# Fitting an antibody to an acidic helix and its hydrophobic neighbours

A glutamine stands amid glutamates on a helix of 4-carboxymethyl-4-methylbutenolide mutase from Pseudomonas reinekei, our target. The starting antibody Fv meets this helix mainly through VH, while VL reaches a neighbouring hydrophobic and basic surface. All structures and binding effects here are computed, not measured.

Target: MIRILYLLVKPESMSHEQFRKECVVHFQMSAGMPGLHKYEVRLVAGNPTDTHVPYLDVGRIDAIGECWFASEEQYQVYMESDIRKAWFEHGKYFIGQLKPFVTEELV

Starting Fv: VH: QVQLVQSGAEVKKPGASVKVSCKASGYTSTDLEMHWVRQAPGQGLEWMGRIFPGTGETKYAPRLQDRVTMTRDTSTSTVYMELSSLRSEDTAVYYCARDEFLSQSLAYWGQGTTVTVSS VL: DVVMTQSPLSLPVTLGQPASISCKSSQSLDEFFLWVFLNWFQQRPGQSPRRLIYEASNRSSGVPDRFSGSGSGTDFTLKISRVEAEDVGVYYCMQSLQLPRTFGQGTRLEIK

Computed backbone of the complex, before any changes:
Amino acid sequence: MIRILYLLVKPESMSHEQFRKECVVHFQMSAGMPGLHKYEVRLVAGNPTDTHVPYLDVGRIDAIGECWFASEEQYQVYMESDIRKAWFEHGKYFIGQLKPFVTEELV
Amino acid sequence: QVQLVQSGAEVKKPGASVKVSCKASGYTSTDLEMHWVRQAPGQGLEWMGRIFPGTGETKYAPRLQDRVTMTRDTSTSTVYMELSSLRSEDTAVYYCARDEFLSQSLAYWGQGTTVTVSS
Amino acid sequence: DVVMTQSPLSLPVTLGQPASISCKSSQSLDEFFLWVFLNWFQQRPGQSPRRLIYEASNRSSGVPDRFSGSGSGTDFTLKISRVEAEDVGVYYCMQSLQLPRTFGQGTRLEIK
């Protein structure tokens, strides 16, 4: 299983309420997405604050998205899809900044 | 590490076919794409097509789609490229090349197979 | 098809001097959610191509740090900070955004 994790920051001009609505729309648009096994998006609800832990300072993150692909072939089906291209256009509208991570399963 | 070893040089007449093999060894996944790229003498690189060895799914360059066939043998980690109705313009070095995990960047290349088409 | 245009096509360079190769694509190679789909290859005389740079700026393992890639959108550059004798060969850019994969015409680097 191939998993790509996204840290998402909303546009400065967009309210948190509107951003939340667009995340739901983006999730709804992912239904039946060619080559995509699963899409998940979670809002960042808060951060722990009062510890001796050396937290990484990444600035504000508004949501975490994740895409799953069953194989590299399915990833290529997804990449070549016109439906996916339209999905990315919606992403450009409601995402101000992002950072992707390709992950490998350890356990 | 990953190695791609191709079959030996071929000399063919116009109208014949050629089948070139590419065997993968070392760290290998049947899920990764295998591509074929050719290079005519003194010329640049031309992408011919790709195959997913696990499923056998293929896509070919439009200019070649009527003449090229790519297949695989998963038991030997080998892919094949067959080019039919050969012309003198098909004289080239034929390379197999493999993507690295999601990079889509042709990370590994075979040694090349020279195919000469002459009357 | 995405057309890739390299310049110069011939690049004579004095040993130890810098070299720069330009690659332009007919459409943007940036994908907002993903990567920059521009790659650089070196082909030494009589050898197979070797990937130097992927995702516009990432050096492949074993590639000396005198090689660097930069650019975005449609304009990309490969630089060699100090050319060595072993750098002789032909350099190709390739887009991996879509099929068919397409290459630039190649830049022949020679020591003058």

Numbering is sequential along each chain. Antibody residues carry VH or VL; unprefixed ones, such as that glutamine, Q76, belong to the target. Each mutant is made from and compared with the baseline, the best design so far.

## The helix and the loops around it

VH D31H replaces a CDR-H1 aspartate that only grazes E72 and E73. Predicted binding is weaker, and the change is dropped. The model cannot place this mutant reliably, so contacts offer no explanation.

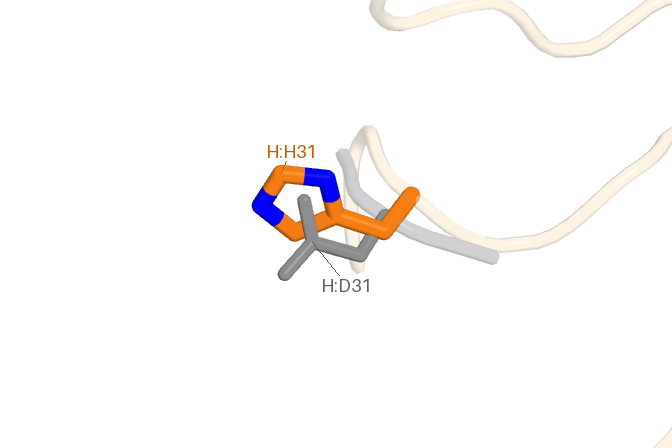
VH D31H, with no target residue near enough to draw; close-ups show old side chains gray, new ones orange and target residues blue. Each close-up shows one of several predicted models, with close polar atoms joined by dashes; a bond that most other predictions lack is treated as absent in the text.

VH F52L + VH T55A + VH Q104T alters a CDR-H2 ring lying against E72, E73 and Q76, a threonine hydrogen-bonded to E73, and a CDR-H3 glutamine skimming Y75, Q76 and M79. Predicted affinity is probably lower, so the baseline stays. Without a dependable structure, the cause remains open.

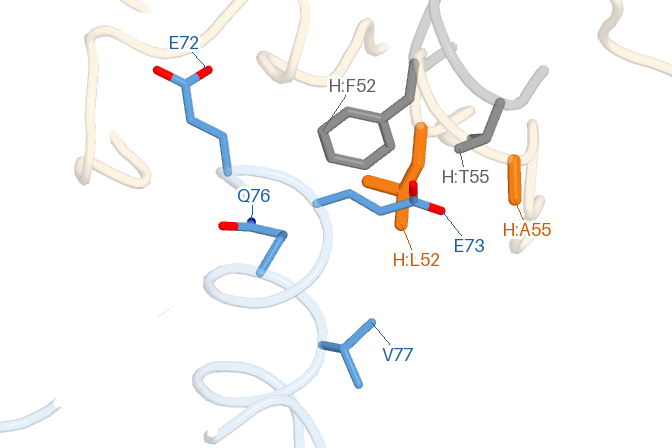
VH F52L + VH T55A beside E72, E73, Q76 and V77.

In CDR-L1, VL E31V replaces a glutamate that pairs with R84 and rests against F88. The change is predicted to be deleterious and is discarded. No clear binding arrangement emerges, but valine cannot form the salt bridge, a plausible cost.

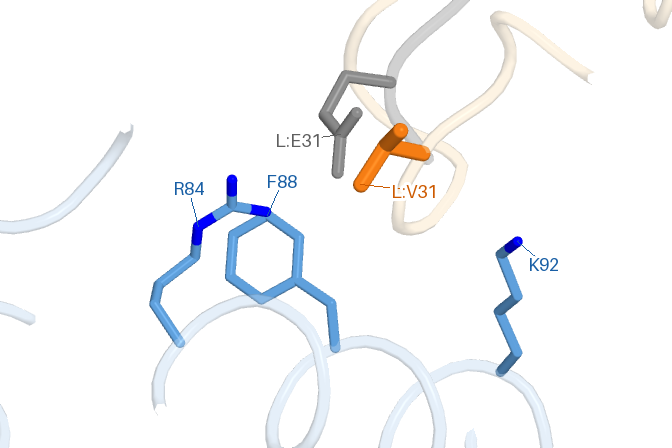
VL E31V near R84, F88 and K92.

VH E33V + VL L34V changes a CDR-H1 glutamate lying against Q76 and a CDR-L1 leucine touching M79 and F88. Predicted binding is far stronger, and this becomes the baseline. VH V33 still touches Q76, while VL V34 has no lasting contact. VH F52 now reaches V77, and VH G54 and VH T55 gain backbone hydrogen bonds to E73. Removing a negative charge may let VH settle against the acidic helix, although neither change is tested alone.

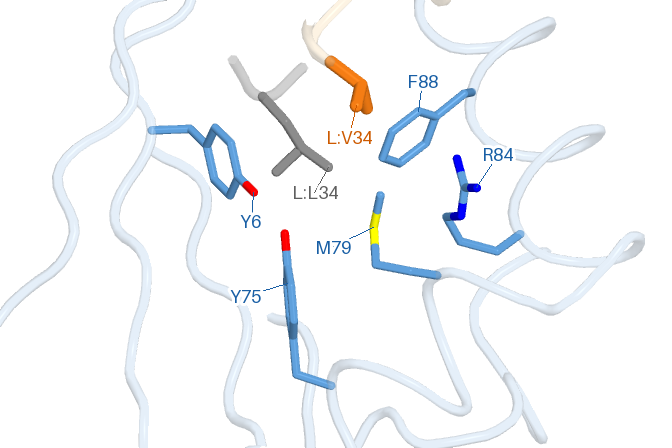
VL L34V with Y6, Y75, M79, R84 and F88.

## Around Q76 and K85

VH G54N + VH Q104S + VL L97E comes next. The glycine makes a backbone hydrogen bond to E73, the CDR-L3 leucine makes one to K85, and the glutamine now hydrogen-bonds to Q76. The combination is predicted to be neutral and is not kept. The backbone bonds survive and VL E97 pairs with K85, but VH S104 hardly reaches Q76 and VH K59 loses its salt bridge to E80. Gains and losses may cancel.

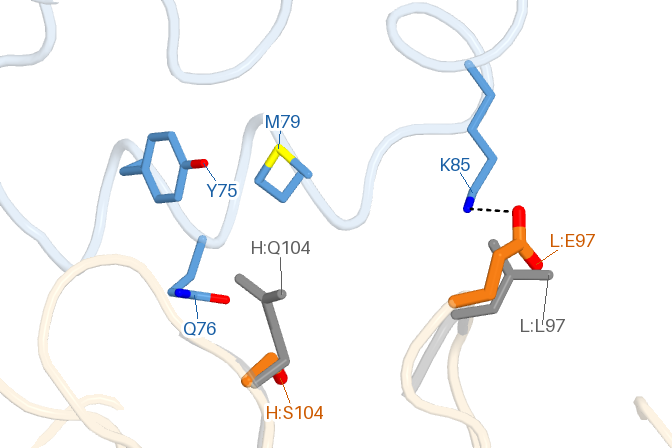
VH Q104S + VL L97E with Y75, Q76, M79 and K85.

VH F52Y adds a hydroxyl to the ring covering E73, Q76 and V77. Predicted affinity is about the same, so phenylalanine stays. Tyrosine hydrogen-bonds to E80 and the Q76 backbone, but the antibody shifts, parting VH K59 from E80 and VH L102 from I2. The new bonds seem to come at the expense of existing contacts.

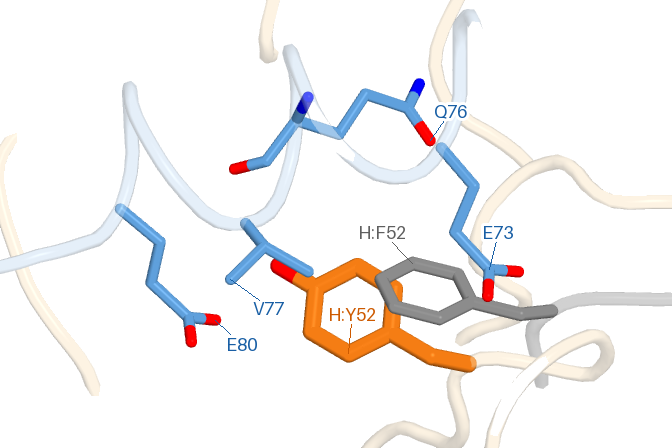
VH F52Y against E73, Q76, V77 and E80.

VL L97Y replaces the leucine that has a backbone bond to K85. By the model, this mutant is slightly more likely to bind, and it becomes the baseline. Tyrosine keeps the bond and lies against K85, though VL E31 loses a salt bridge to that lysine. Contact between the ring and lysine's hydrocarbon stem may supply the small gain.

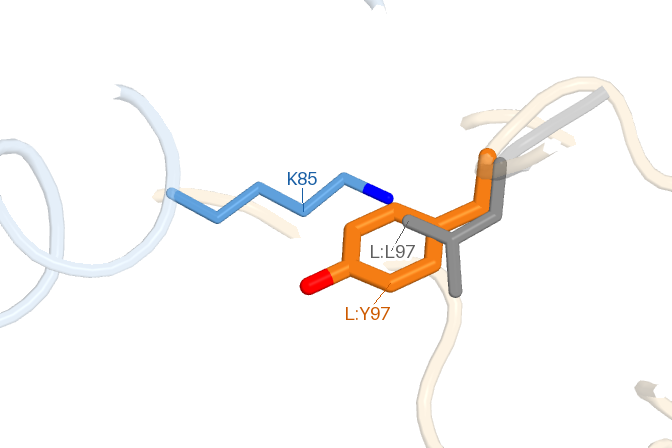
VL L97Y beside K85.

## The VH loops along the acidic helix

VH F52L, now alone, removes the ring spanning E73, Q76 and V77. It is predicted to weaken binding and is rejected. Leucine touches only E73, and CDR-H3 loses backbone bonds to E72 and Q76. Reduced coverage of the helix probably matters, at least with the surrounding residues unchanged.

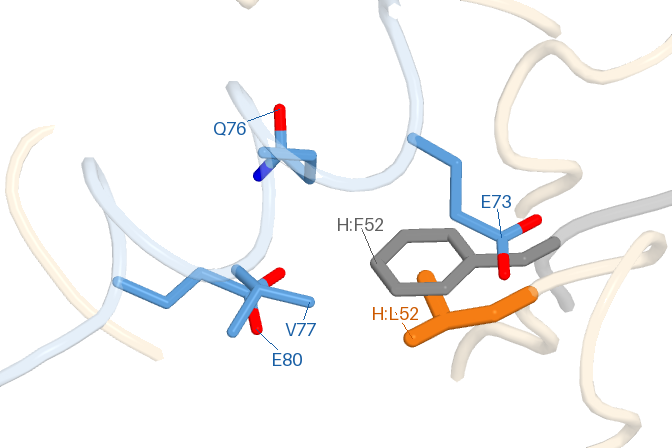
VH F52L facing E73, Q76, V77 and E80.

VH F52L + VH P53A + VH E100G repeats that change while replacing a proline that brushes E73 and a glutamate that brushes E72. Predicted binding is essentially unchanged, and the baseline holds. Leucine again reaches only E73, but VH A53 and VH L32 gain backbone bonds to it. These, or the removal of an acid near E72, may offset the missing ring.

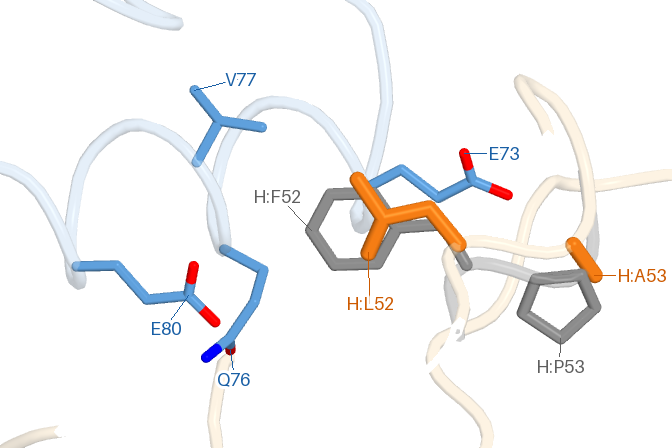
VH F52L + VH P53A with E73, Q76, V77 and E80.

VH L32Y + VH P53A changes a CDR-H1 leucine resting on E72 and the same proline beside E73. The pair is predicted to be neutral and is set aside. Tyrosine maintains the E72 contact. Alanine gains a backbone bond to E73 as VH T55 loses its side-chain bond there, apparently an even trade.

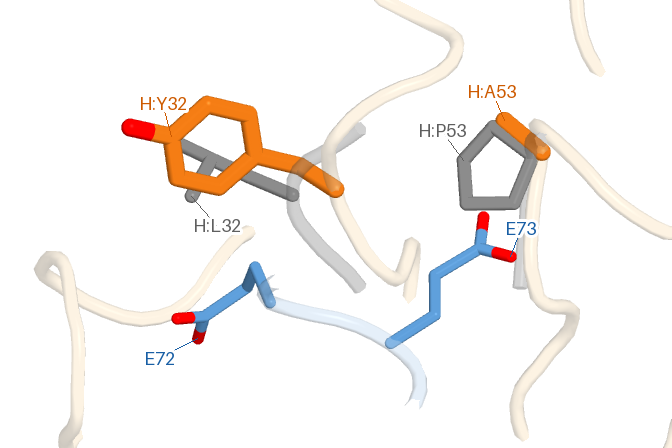
VH L32Y + VH P53A near E72 and E73.

VH L32Y + VH D99P + VH Q104T changes the leucine on E72, a CDR-H3 aspartate without a stable target contact, and the glutamine bonded to Q76. Predicted affinity is higher, and all three enter the baseline. Tyrosine stays on E72, proline grazes Q76, threonine meets M79, and VH L102 extends to I4. A stiffer, less acidic CDR-H3 may fit better, but no single change can take the credit.

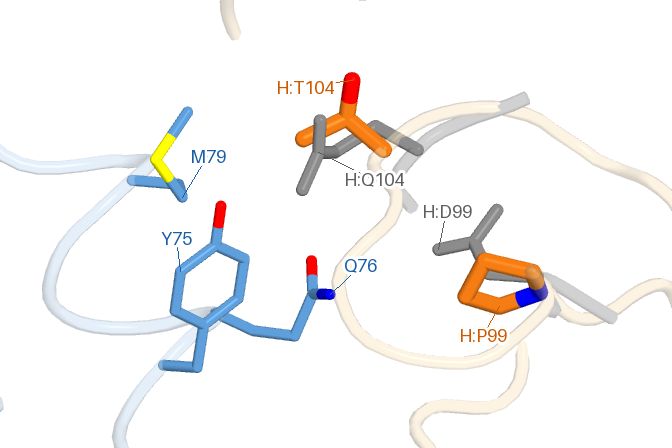
VH D99P + VH Q104T beside Y75, Q76 and M79.

## CDR-H3 and the hydrophobic strands

VH F52L + VH F101E + VL F33Y alters three phenylalanines: the first covers E73, Q76 and V77, the second touches I2, and the third touches K92. Predicted binding stays level, and none is carried forward. Leucine retains only E73, glutamate leaves I2, and tyrosine remains on K92. The contacts do not explain why these losses are tolerated.

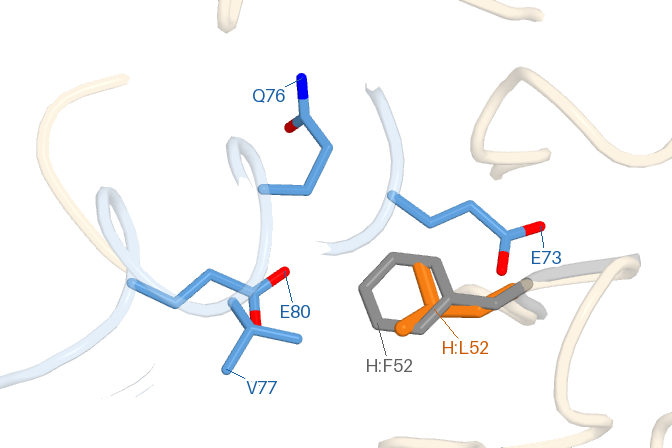
VH F52L alongside E73, Q76, V77 and E80.

VH P53A + VH F101E + VL Y97F changes the proline near E73, the ring on I2 and the tyrosine on K85. The model finds this mutant less likely to bind, so it is dropped. Alanine bonds to E73 through the backbone and VL F97 preserves the K85 contacts, but VH E101 leaves I2 and VH L102 leaves I4. The previous mutant tolerates those same losses, so the cause is unclear.

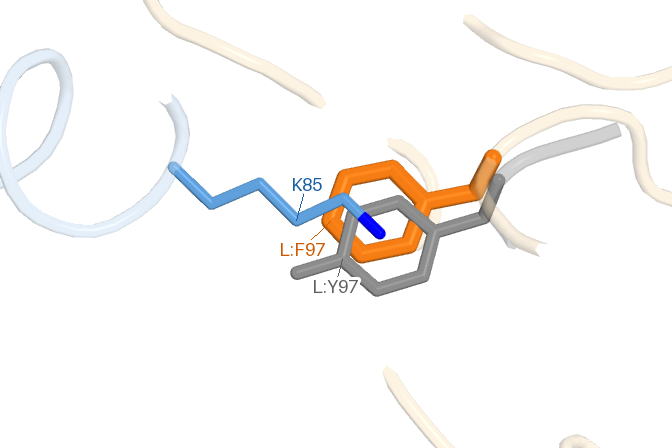
VL Y97F next to K85.

VH F101Y + VL Q98E modifies the ring on I2 and a CDR-L3 glutamine just within reach of K85. Predicted affinity hardly moves, leaving the baseline in place. Tyrosine holds I2 and glutamate forms a salt bridge with K85. That gain may be cancelled as VH L102 loses I4 and VL F32 loses I95 and L98.

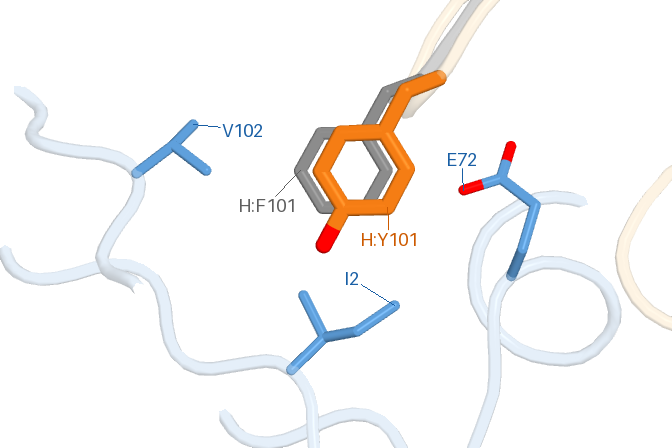
VH F101Y with I2, E72 and V102.

VH Y32N + VH L102M replaces the tyrosine on E72 and a leucine nestled among I2, I4, Y75 and V102. The predicted effect is neutral, and neither is kept. Asparagine hydrogen-bonds to E72, while methionine keeps leucine's hydrophobic partners but loses its backbone bond to E72. This patch seems to accept either nonpolar side chain.

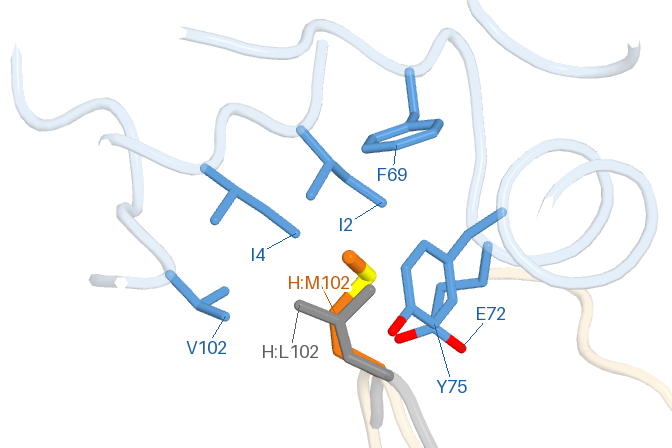
VH L102M among I2, I4, F69, E72, Y75 and V102.

## The charged residues E73, E80 and K85

VH F52L + VH G54K changes the ring over E73, Q76 and V77 and the glycine bonded to E73. Modelled binding is comparable, so the baseline stands. Leucine again touches only E73, and lysine keeps the backbone bond without forming a salt bridge. Longer-range attraction to the acidic helix might compensate for the ring.

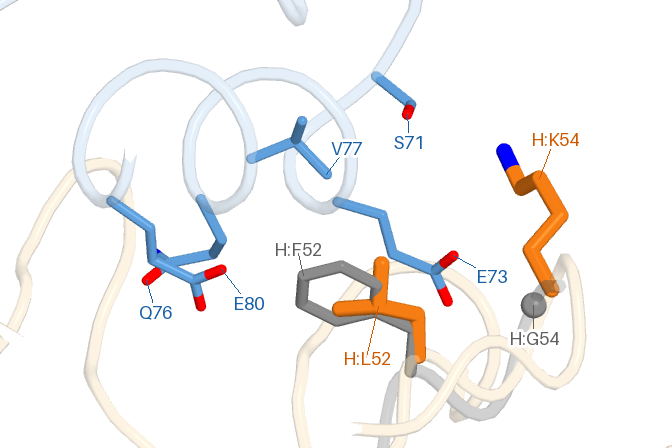
VH F52L + VH G54K near S71, E73, Q76, V77 and E80.

VH G54K + VH T55E + VH K59Y replaces the glycine and threonine with backbone bonds to E73, plus the lysine paired with E80. Together they are predicted to weaken binding and are discarded. VH K54 keeps its bond, but VH E55 brings negative charge close to E73, and VH Y59 finds no stable partner. Repulsion and the lost salt bridge are both plausible causes.

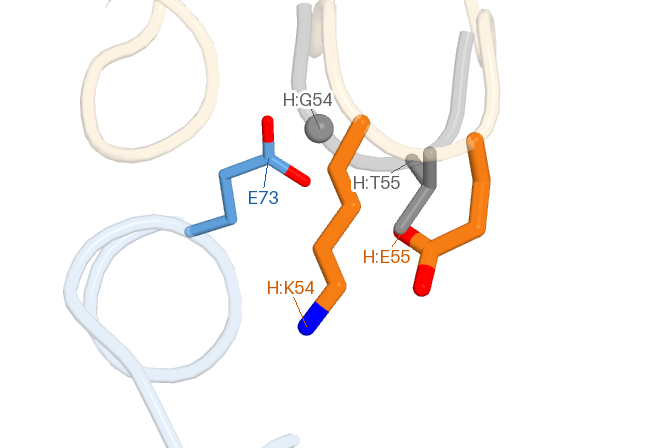
VH G54K + VH T55E beside E73.

VL Y97K replaces the tyrosine lying against K85. Predicted binding is slightly weaker, so tyrosine stays. The backbone bond persists, but side-chain contact with K85 disappears and VL F32 loses L98. This fits a modest benefit from a ring here.

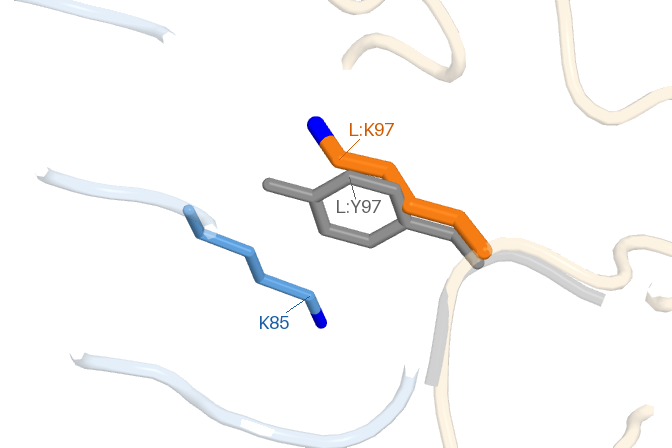
VL Y97K facing K85.

## The whole interface

The best design carries VH L32Y + VH E33V + VH D99P + VH Q104T + VL L34V + VL L97Y. Its predicted binding is far stronger than the starting Fv's, and its interface is modelled with confidence.

Final Fv: VH: QVQLVQSGAEVKKPGASVKVSCKASGYTSTDYVMHWVRQAPGQGLEWMGRIFPGTGETKYAPRLQDRVTMTRDTSTSTVYMELSSLRSEDTAVYYCARPEFLSTSLAYWGQGTTVTVSS VL: DVVMTQSPLSLPVTLGQPASISCKSSQSLDEFFVWVFLNWFQQRPGQSPRRLIYEASNRSSGVPDRFSGSGSGTDFTLKISRVEAEDVGVYYCMQSYQLPRTFGQGTRLEIK

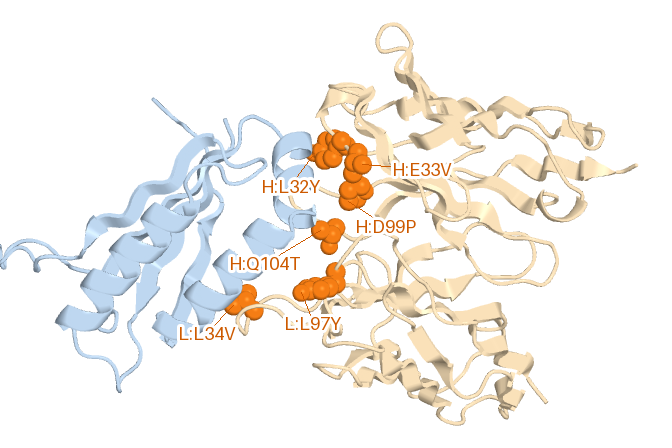
The final complex, with the target pale blue, the antibody pale orange and side chains that differ from the start as orange spheres.

Along the acidic helix, the predictions favor uncharged packing and backbone hydrogen bonds: valine at VH 33 against Q76, an aromatic ring at VH 52, and backbone bonds from VH 54 and VH 55 to E73. Basic VH R50 and VH K59 pair with E80. The two clearest predicted gains each remove a VH acid, though always alongside other changes.

Elsewhere, the favored design places leucine at VH 102 among I2, I4, Y75 and V102, with VH T104 and VL F37 on M79 and aromatic VL F32 and VL W35 on F88. A glutamate at VL 31 suits R84, and tyrosine at VL 97 adds a little against K85.

The predictions argue against removing that VL glutamate, making VH D31H or VH F52L alone, or adding an acid beside E73 while giving up the lysine at E80. They also show little return from new salt bridges or hydrogen bonds when existing contacts are lost in exchange.